A histidine flanked by arginines marked the binding site on the target, the phosphohistidine phosphatase SixA from Psychrosphaera.

Target sequence: MPIFLYVVRHGEAEAVEVNDEERQLTELGKQEANKTARWLNTQVSEFDTVVVSPYIRAQQTKEIILSQNKAANVITSSQFIPSGIASTAIDELLAYAQANNKTDQHILCVSHMPLVSYLIGELSGYTPIMATAAVAKLQINLEKWNGQLDTLISPEQILL

Starting minibinder, 63 residues: MTKDEVYDEMAKILKEEYGIDLDDSKSKSILKRAVKIYFEKYGDDFDYDDDDDDFNHFLFNFL

Co-folded model of the target and the binder:
């Protein structure tokens, strides 16, 4: 039974007014996140762990996703801010998978460019440019501490 | 601004103001690809207000 990681970039956000960490989703960004939430609901019955950047646009994206999806555990982590280090974020995600101690798991993270691209690249060897609210589904290999990209989809590709 | 000028200024700001260091070859490739995509979508010179507005739009579209 596989372990799946879903890497989500936050929805479109407004330009900086005061500081970057407080930028909020635009109305389009909320619509994007809703489409992504619906697609995730077709893939997963319940996320075992959700890890999200403390930045408001990521938190808002997570709230929209979880309005339509179940999660057993939700963690806010500064390792997932835009300047986060991919290897450190990967170690955190895979450590949560180990701690859950089950073979059929679904883990979600909500983060930012460029980090999401680095995460996917380091795990799978393929480094995509992530559109806002896009999701990459990876199959994780805990023994090798890596993964394989299964699906990459943007909200514009979601017809639900 | 040209694509090269946007790239250079973005790399500087990301490093100095946001702590995002793009010095390795994969990091530079990501930003170059993003600049290219942005210019294909929004790089029509005709309707831009000024360079600061265009640049900030790209910066926050990237972040």
């Amino acid at each position: 039974m596989p372990i799946f990681l879903y890497v989500v970039r936050h929805g479109e956000a407004e330009a900086v007014e005061v500081n970057d960490e407080e930028r909020q989703l635009t109305e389009l960004g909320k619509q994007e996140a809703n489409k992504t939430a619906r697609w995730l609901n077709t893939q997963v019955s319940e996320f075992d762990t959700v890890v999200v950047s403390p930045y408001i646009r990521a938190q808002q994206t997570k709230e929209i996703i979880l309005s339509q999806n179940k999660a057993a555990n939700v963690i806010t982590s500064s390792q997932f801010i835009p300047s986060g280090i991919a290897s450190t974020a990967i170690d955190e995600l895979l450590a949560y998978a180990q701690a859950n101690n089950k073979t059929d798991q679904h883990i979600l993270c909500v983060s930012h460019m460029p980090l999401v691209s680095y995460l996917i690249g380091e795990l799978s060897g393929y480094t995509p440019i992530m559109a806002t609210a896009a999701v990459a589904k990876l199959q994780i290999n805990l023994e090798k501490w890596n993964g394989q990209l299964d699906t990459l989809i943007s909200p514009e590709q979601i017809l639900l | 601004m040209t694509k090269d000028e946007v790239y250079d200024e973005m790399a500087k700001i990301l490093k100095e103001e946001y702590g995002i260091d793009l010095d390795d070859s994969k990091s530079k490739s990501i930003l170059k690809r993003a600049v290219k995509i942005y210019f294909e979508k929004y790089g029509d010179d005709f309707d831009y207000d000024d360079d600061d507005d265009d640049f900030n739009h790209f910066l926050f579209n990237f972040l």

All structures were modeled, and every statement about binding was a prediction drawn from them, not a measurement.

The binder's last four residues, Phe60 to Leu63, made backbone hydrogen bonds to that histidine, His10, and to target Arg9, Arg23 and Arg57. Its second helix lay across target Tyr118, Thr127 and Ile129. Each variant carried one binder mutation and was compared with the template, the best design up to that point.

## Leu63Phe

Mutating leucine 63 to phenylalanine lowered predicted affinity. The terminal leucine had hydrogen-bonded through its backbone to target His10 and Arg57, whereas the variant could not be placed reliably. The rigid ring may have fitted poorly there.

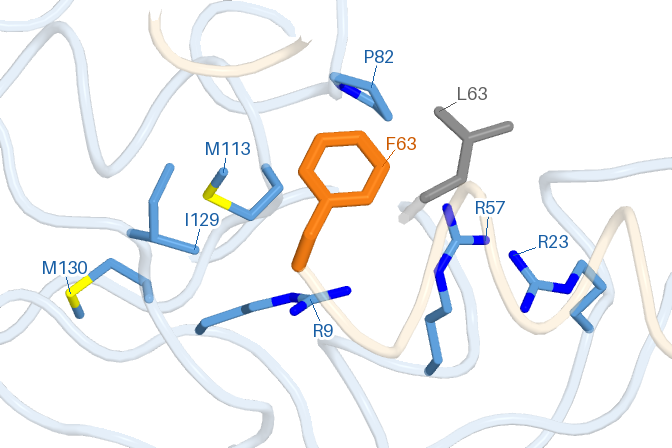
Leucine 63 (gray) to phenylalanine (orange), overlaid on the template's pose, with target residues including Arg23, Arg57 and Met113 in blue. Throughout, dashed lines are the polar contacts of just the one model drawn; some don't hold up in repeat predictions, and the text doesn't count them.

## Leu63Ala

With leucine 63 changed to alanine, predicted affinity fell sharply, and the binder's position was again uncertain. Backbone bonds alone did not explain this; perhaps leucine's side chain helped seat the terminus.

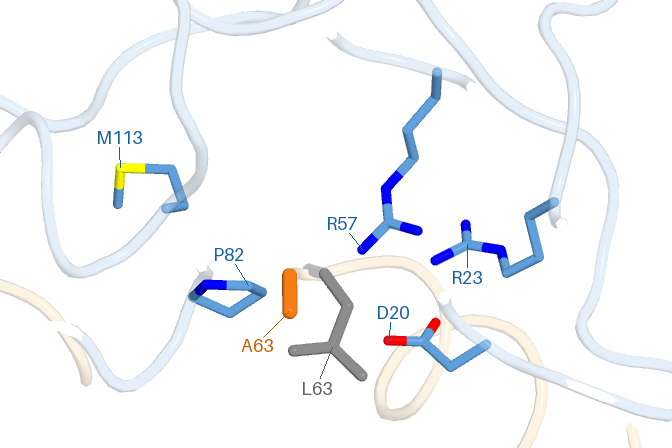
Leucine 63 to alanine, near target Arg23, Arg57 and Met113.

## Lys26Met

Changing lysine 26 to methionine raised predicted affinity greatly, and this variant became the template. The lysine, on helix 2, had lacked a consistent partner, but methionine rested against target Tyr118 and Thr127. A flexible, uncharged chain probably suited the ring and threonine's methyl group. Binder Ile30 also gained contact with target Ser117, and binder Arg33 added a hydrogen bond to Thr127.

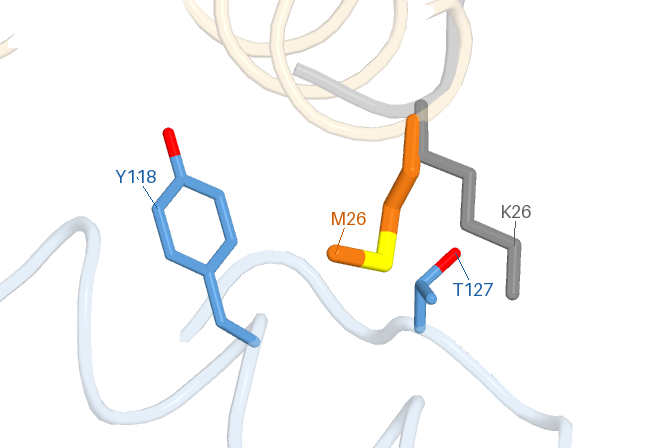
Lysine 26 to methionine, beside target Tyr118 and Thr127.

## Ser27Gln

Serine 27 to glutamine was computed to be favorable and was carried forward. Both side chains lay against target Tyr118, so the partner was unchanged, but the longer glutamine may have covered more of the ring.

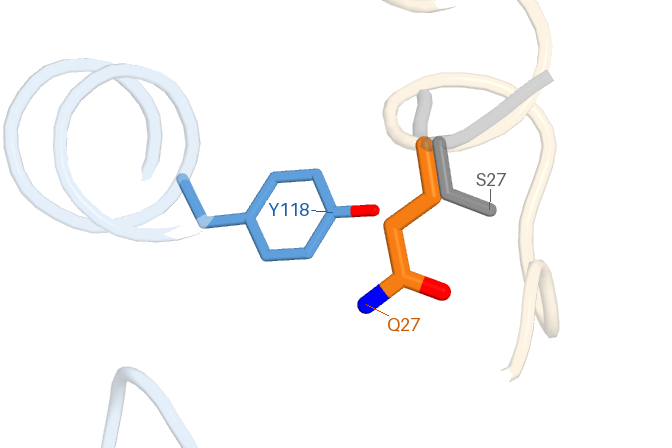
Serine 27 to glutamine, beside target Tyr118.

## Phe62Tyr

Mutating phenylalanine 62 to tyrosine made the design much less likely to bind, by the model. Phenylalanine had nestled against target Met113 and Pro114, its backbone bonded to Arg9. The variant had no dependable placement, possibly because this nonpolar patch offered the added hydroxyl no partner.

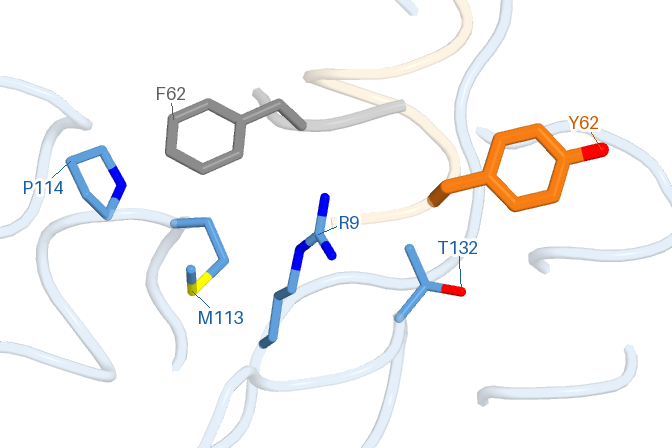
Phenylalanine 62 to tyrosine, overlaid on the template's pose near target Arg9, Met113 and Pro114.

## Gln27Ala

Glutamine 27 to alanine was computed to be strongly unfavorable. Alanine still touched target Tyr118, but binder Phe62 lost contact with target Met113. As with serine, a short side chain seemed to support helix 2 less well than glutamine.

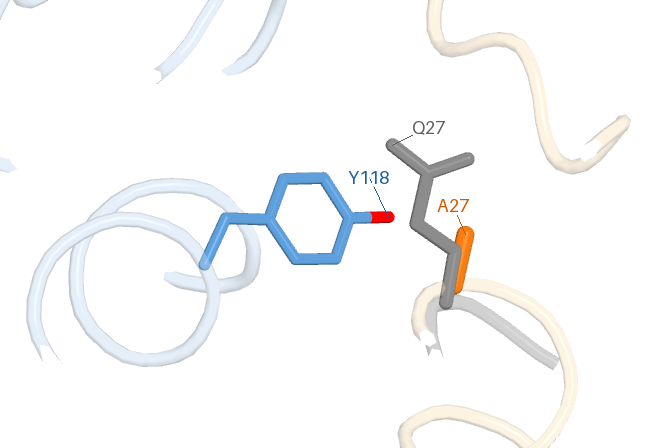
Glutamine 27 to alanine, beside target Tyr118.

## Phe62Trp

When phenylalanine 62 was changed to tryptophan, predicted affinity fell. Contacts with target Arg9, Met113 and Pro114 survived, and binder Arg33 even gained packing against target Thr127, so the contacts left the decline unexplained. Tryptophan cost less than tyrosine, which argued against size as the only issue.

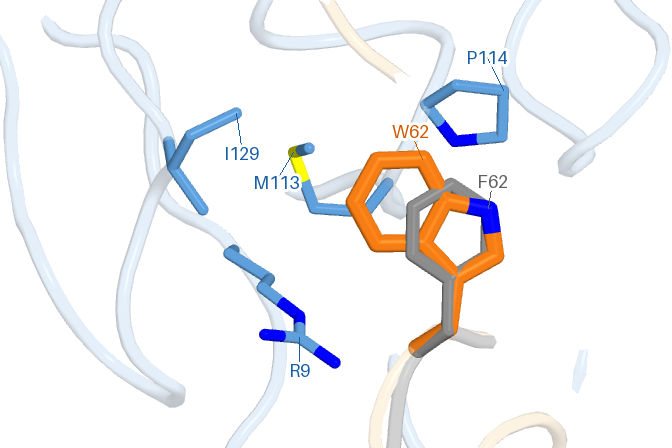
Phenylalanine 62 to tryptophan, near target Arg9, Met113 and Pro114.

## Asp21Phe

Aspartate 21 to phenylalanine left predicted affinity about level, and the template stayed. Either residue in this binder loop only grazed target Tyr118, presumably too lightly for its chemistry to matter.

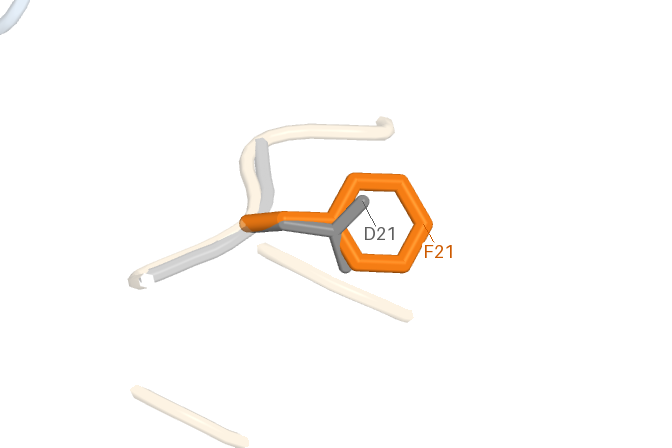
Aspartate 21 to phenylalanine, with no target residue near enough to draw.

## Met26Arg

Methionine 26 to arginine brought a large fall in predicted affinity. Methionine had packed against target Tyr118, Gly121 and Thr127. Arginine kept Thr127 and hydrogen-bonded to the Gly121 backbone but left Tyr118, while binder Arg33 lost a bond to Thr127. The new polar contact apparently could not replace nonpolar packing, consistent with lysine's showing here.

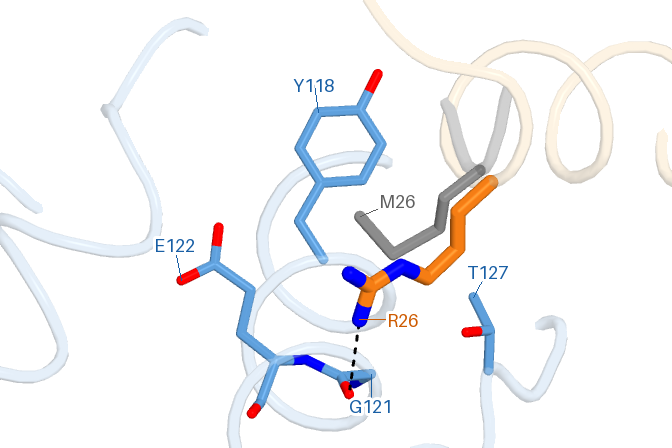
Methionine 26 to arginine, near target Tyr118, Gly121 and Thr127.

## Ile30Phe

Changing isoleucine 30 to phenylalanine made binding far less likely, by the model. Isoleucine had reached from helix 2 to target Ser117, Tyr118, Thr127 and Ile129. No trustworthy arrangement emerged for the variant, suggesting that the ring was too bulky for this niche.

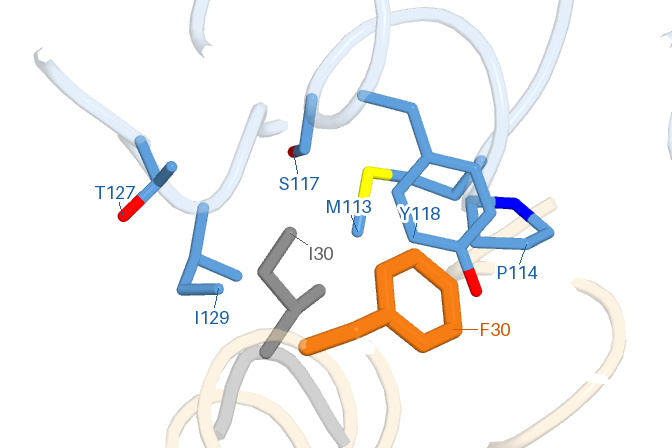
Isoleucine 30 to phenylalanine, overlaid on the template's pose among target Ser117, Tyr118, Thr127 and Ile129.

## Tyr18Phe

Tyrosine 18 to phenylalanine lowered predicted affinity steeply. The ring, on helix 1, still met target Asp20, yet binder Met26 lost target Gly121, and binder Ile30 lost target Tyr118 and Thr127. Removing the hydroxyl may have shifted how the whole binder sat.

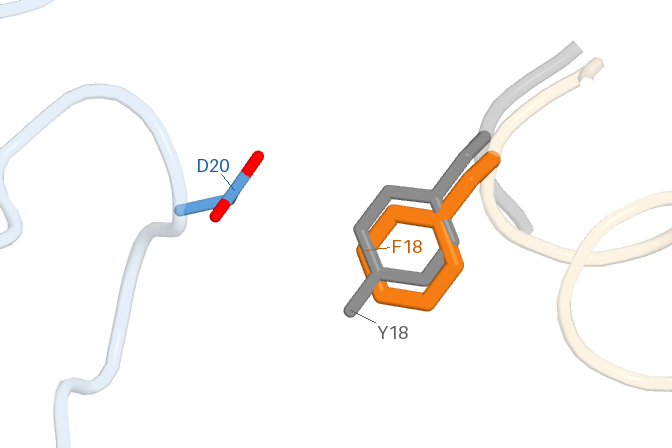
Tyrosine 18 to phenylalanine, beside target Asp20.

## Phe60Trp

Phenylalanine 60 to tryptophan was computed to be highly unfavorable. The original ring, on helix 3, had lain against target Ala15, Val16 and Arg23, with a backbone bond to Arg23. The variant's placement was unresolved, perhaps because the wider indole crowded that loop.

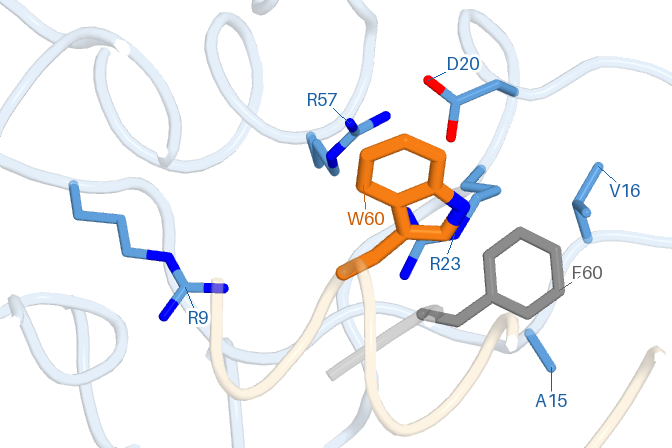
Phenylalanine 60 to tryptophan, overlaid on the template's pose near target Ala15, Val16 and Arg23.

## Ile30Gln

After the mutation of isoleucine 30 to glutamine, predicted affinity dropped far. Isoleucine's packing around target Tyr118 and Ile129 gave way to an uncertain complex. Burying an amide there probably cost hydrogen bonds to water without replacing them.

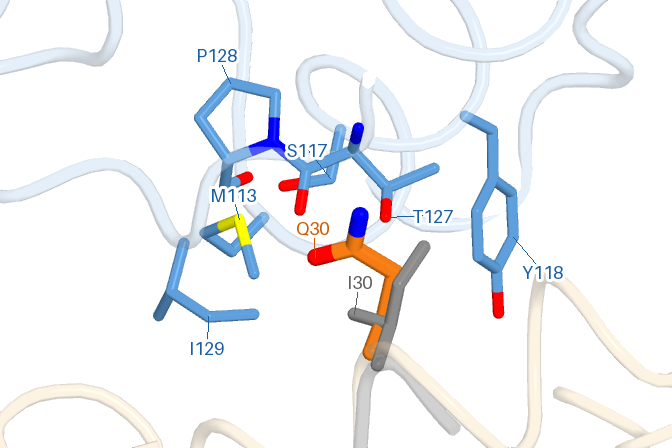
Isoleucine 30 to glutamine, overlaid on the template's pose near target Tyr118, Thr127 and Ile129.

## Ile20Asp

Isoleucine 20 to aspartate left the design much less likely to bind, by the model. This loop residue had covered target Pro82, Ser83 and Pro114, and the variant found no convincing position. Proline rings would be expected to suit a hydrocarbon better than a carboxylate.

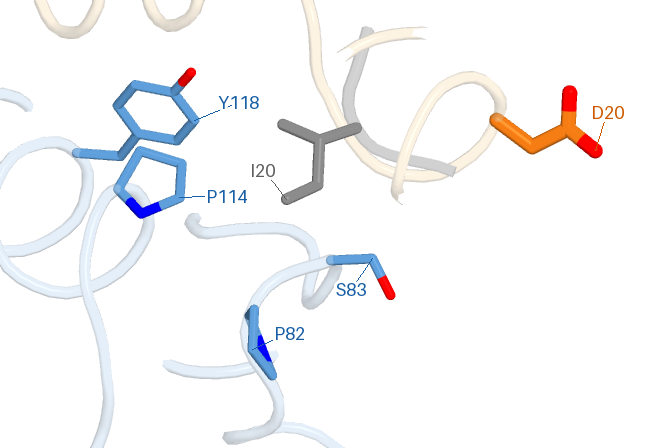
Isoleucine 20 to aspartate, overlaid on the template's pose near target Pro82, Ser83 and Pro114.

## Ala34Lys

Alanine 34 to lysine was computed to be very unfavorable. Alanine, on helix 2, had just brushed target Ile129, and with lysine the binder could not be reliably located. That light contact may have concealed a space too tight for a long, charged chain.

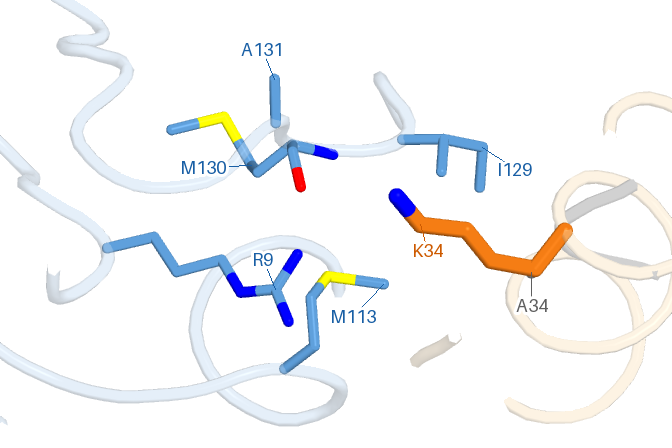
Alanine 34 to lysine, overlaid on the template's pose near target Arg9, Met113 and Ile129.

## Asn61Asp

Changing asparagine 61 to aspartate was computed to be roughly neutral and was not kept. The hydrogen bond to target Arg9 persisted, although binder Phe60 lost target Val16. That bond used the binder's backbone, which plausibly explained the tolerance.

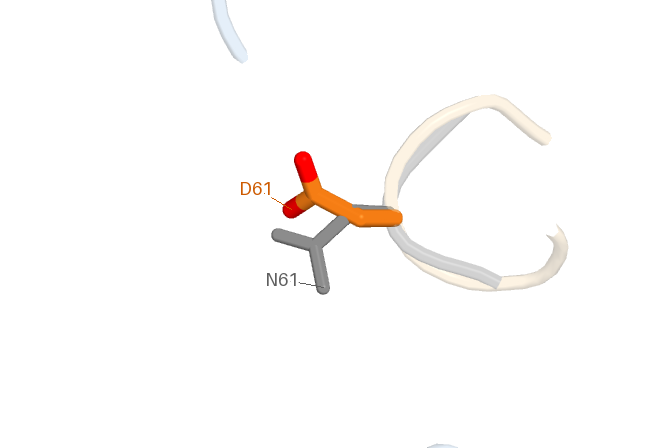
Asparagine 61 to aspartate, with no target residue within drawing distance.

## Ala34Leu

Alanine 34 to leucine sent predicted affinity sharply down. Leucine pressed on target Ile129, which alanine had only skimmed, and binder Leu63 gained a backbone bond to target His112. However, binder Ile30 and Ile37 both lost Ile129, and binder Phe60 lost target Val16. Together with lysine, this suggested that bulk here displaced neighboring contacts.

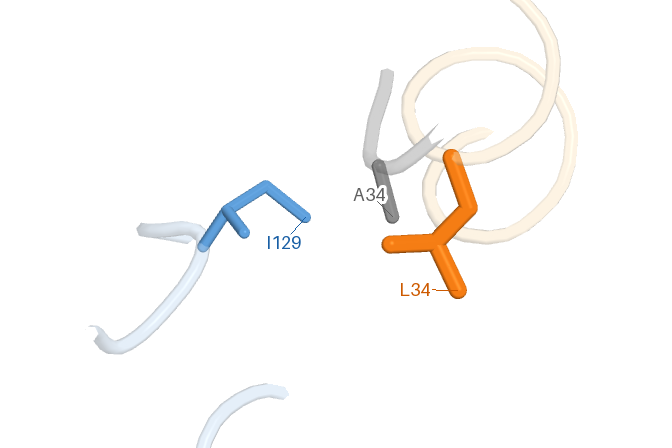
Alanine 34 to leucine, beside target Ile129.

## Phe60Arg

Mutating phenylalanine 60 to arginine reduced predicted affinity. Arginine retained the contacts with target Ala15 and Arg23 but traded packing against Val16 for hydrogen bonds to the backbone of target Val16 and Val18. Its positive charge lay close to Arg23, and repulsion may have offset those bonds.

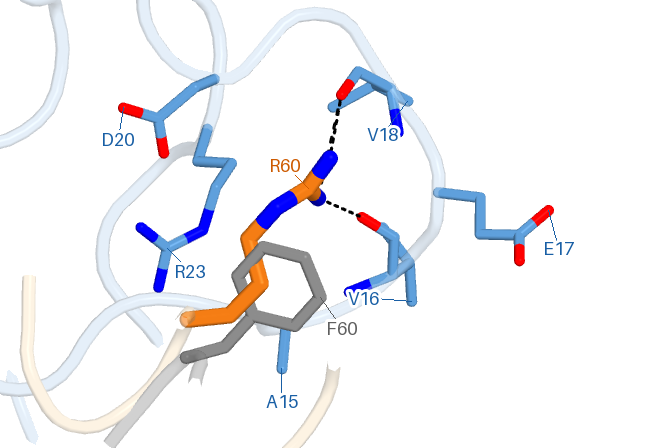
Phenylalanine 60 to arginine, near target Ala15, Val16, Val18 and Arg23.

## What the predictions favored

The best design combined lysine 26 to methionine with serine 27 to glutamine. Its interface was modeled with confidence, and its predicted affinity stood far above the start's.

Final sequence: MTKDEVYDEMAKILKEEYGIDLDDSMQKSILKRAVKIYFEKYGDDFDYDDDDDDFNHFLFNFL

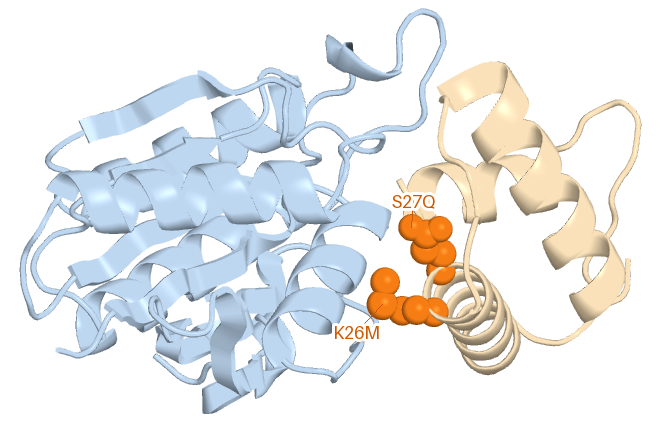
The final complex, with the target pale blue, the binder pale orange and the mutated side chains as orange spheres.

Against target Tyr118, Thr127 and Ile129, the predictions favored a binder helix with nonpolar Met26 and Ile30, a long, neutral Gln27 and a small Ala34. Binder Arg33 and Ile37 also made contacts there but were never varied. Elsewhere on the binder, the model preferred hydrophobic Ile20 against the target's prolines and Tyr18 with its hydroxyl intact.

Near target His10 and its arginines, the favored terminus offered backbone hydrogen bonds alongside the hydrophobic side chains of Phe60, Phe62 and Leu63. Binder positions 21 and 61 each tolerated the one substitution tried. The predictions argued against charged or polar replacements at the nonpolar packing positions, larger rings at 60 and 62, extra bulk at 30 and 34, and either shrinking or enlarging Leu63.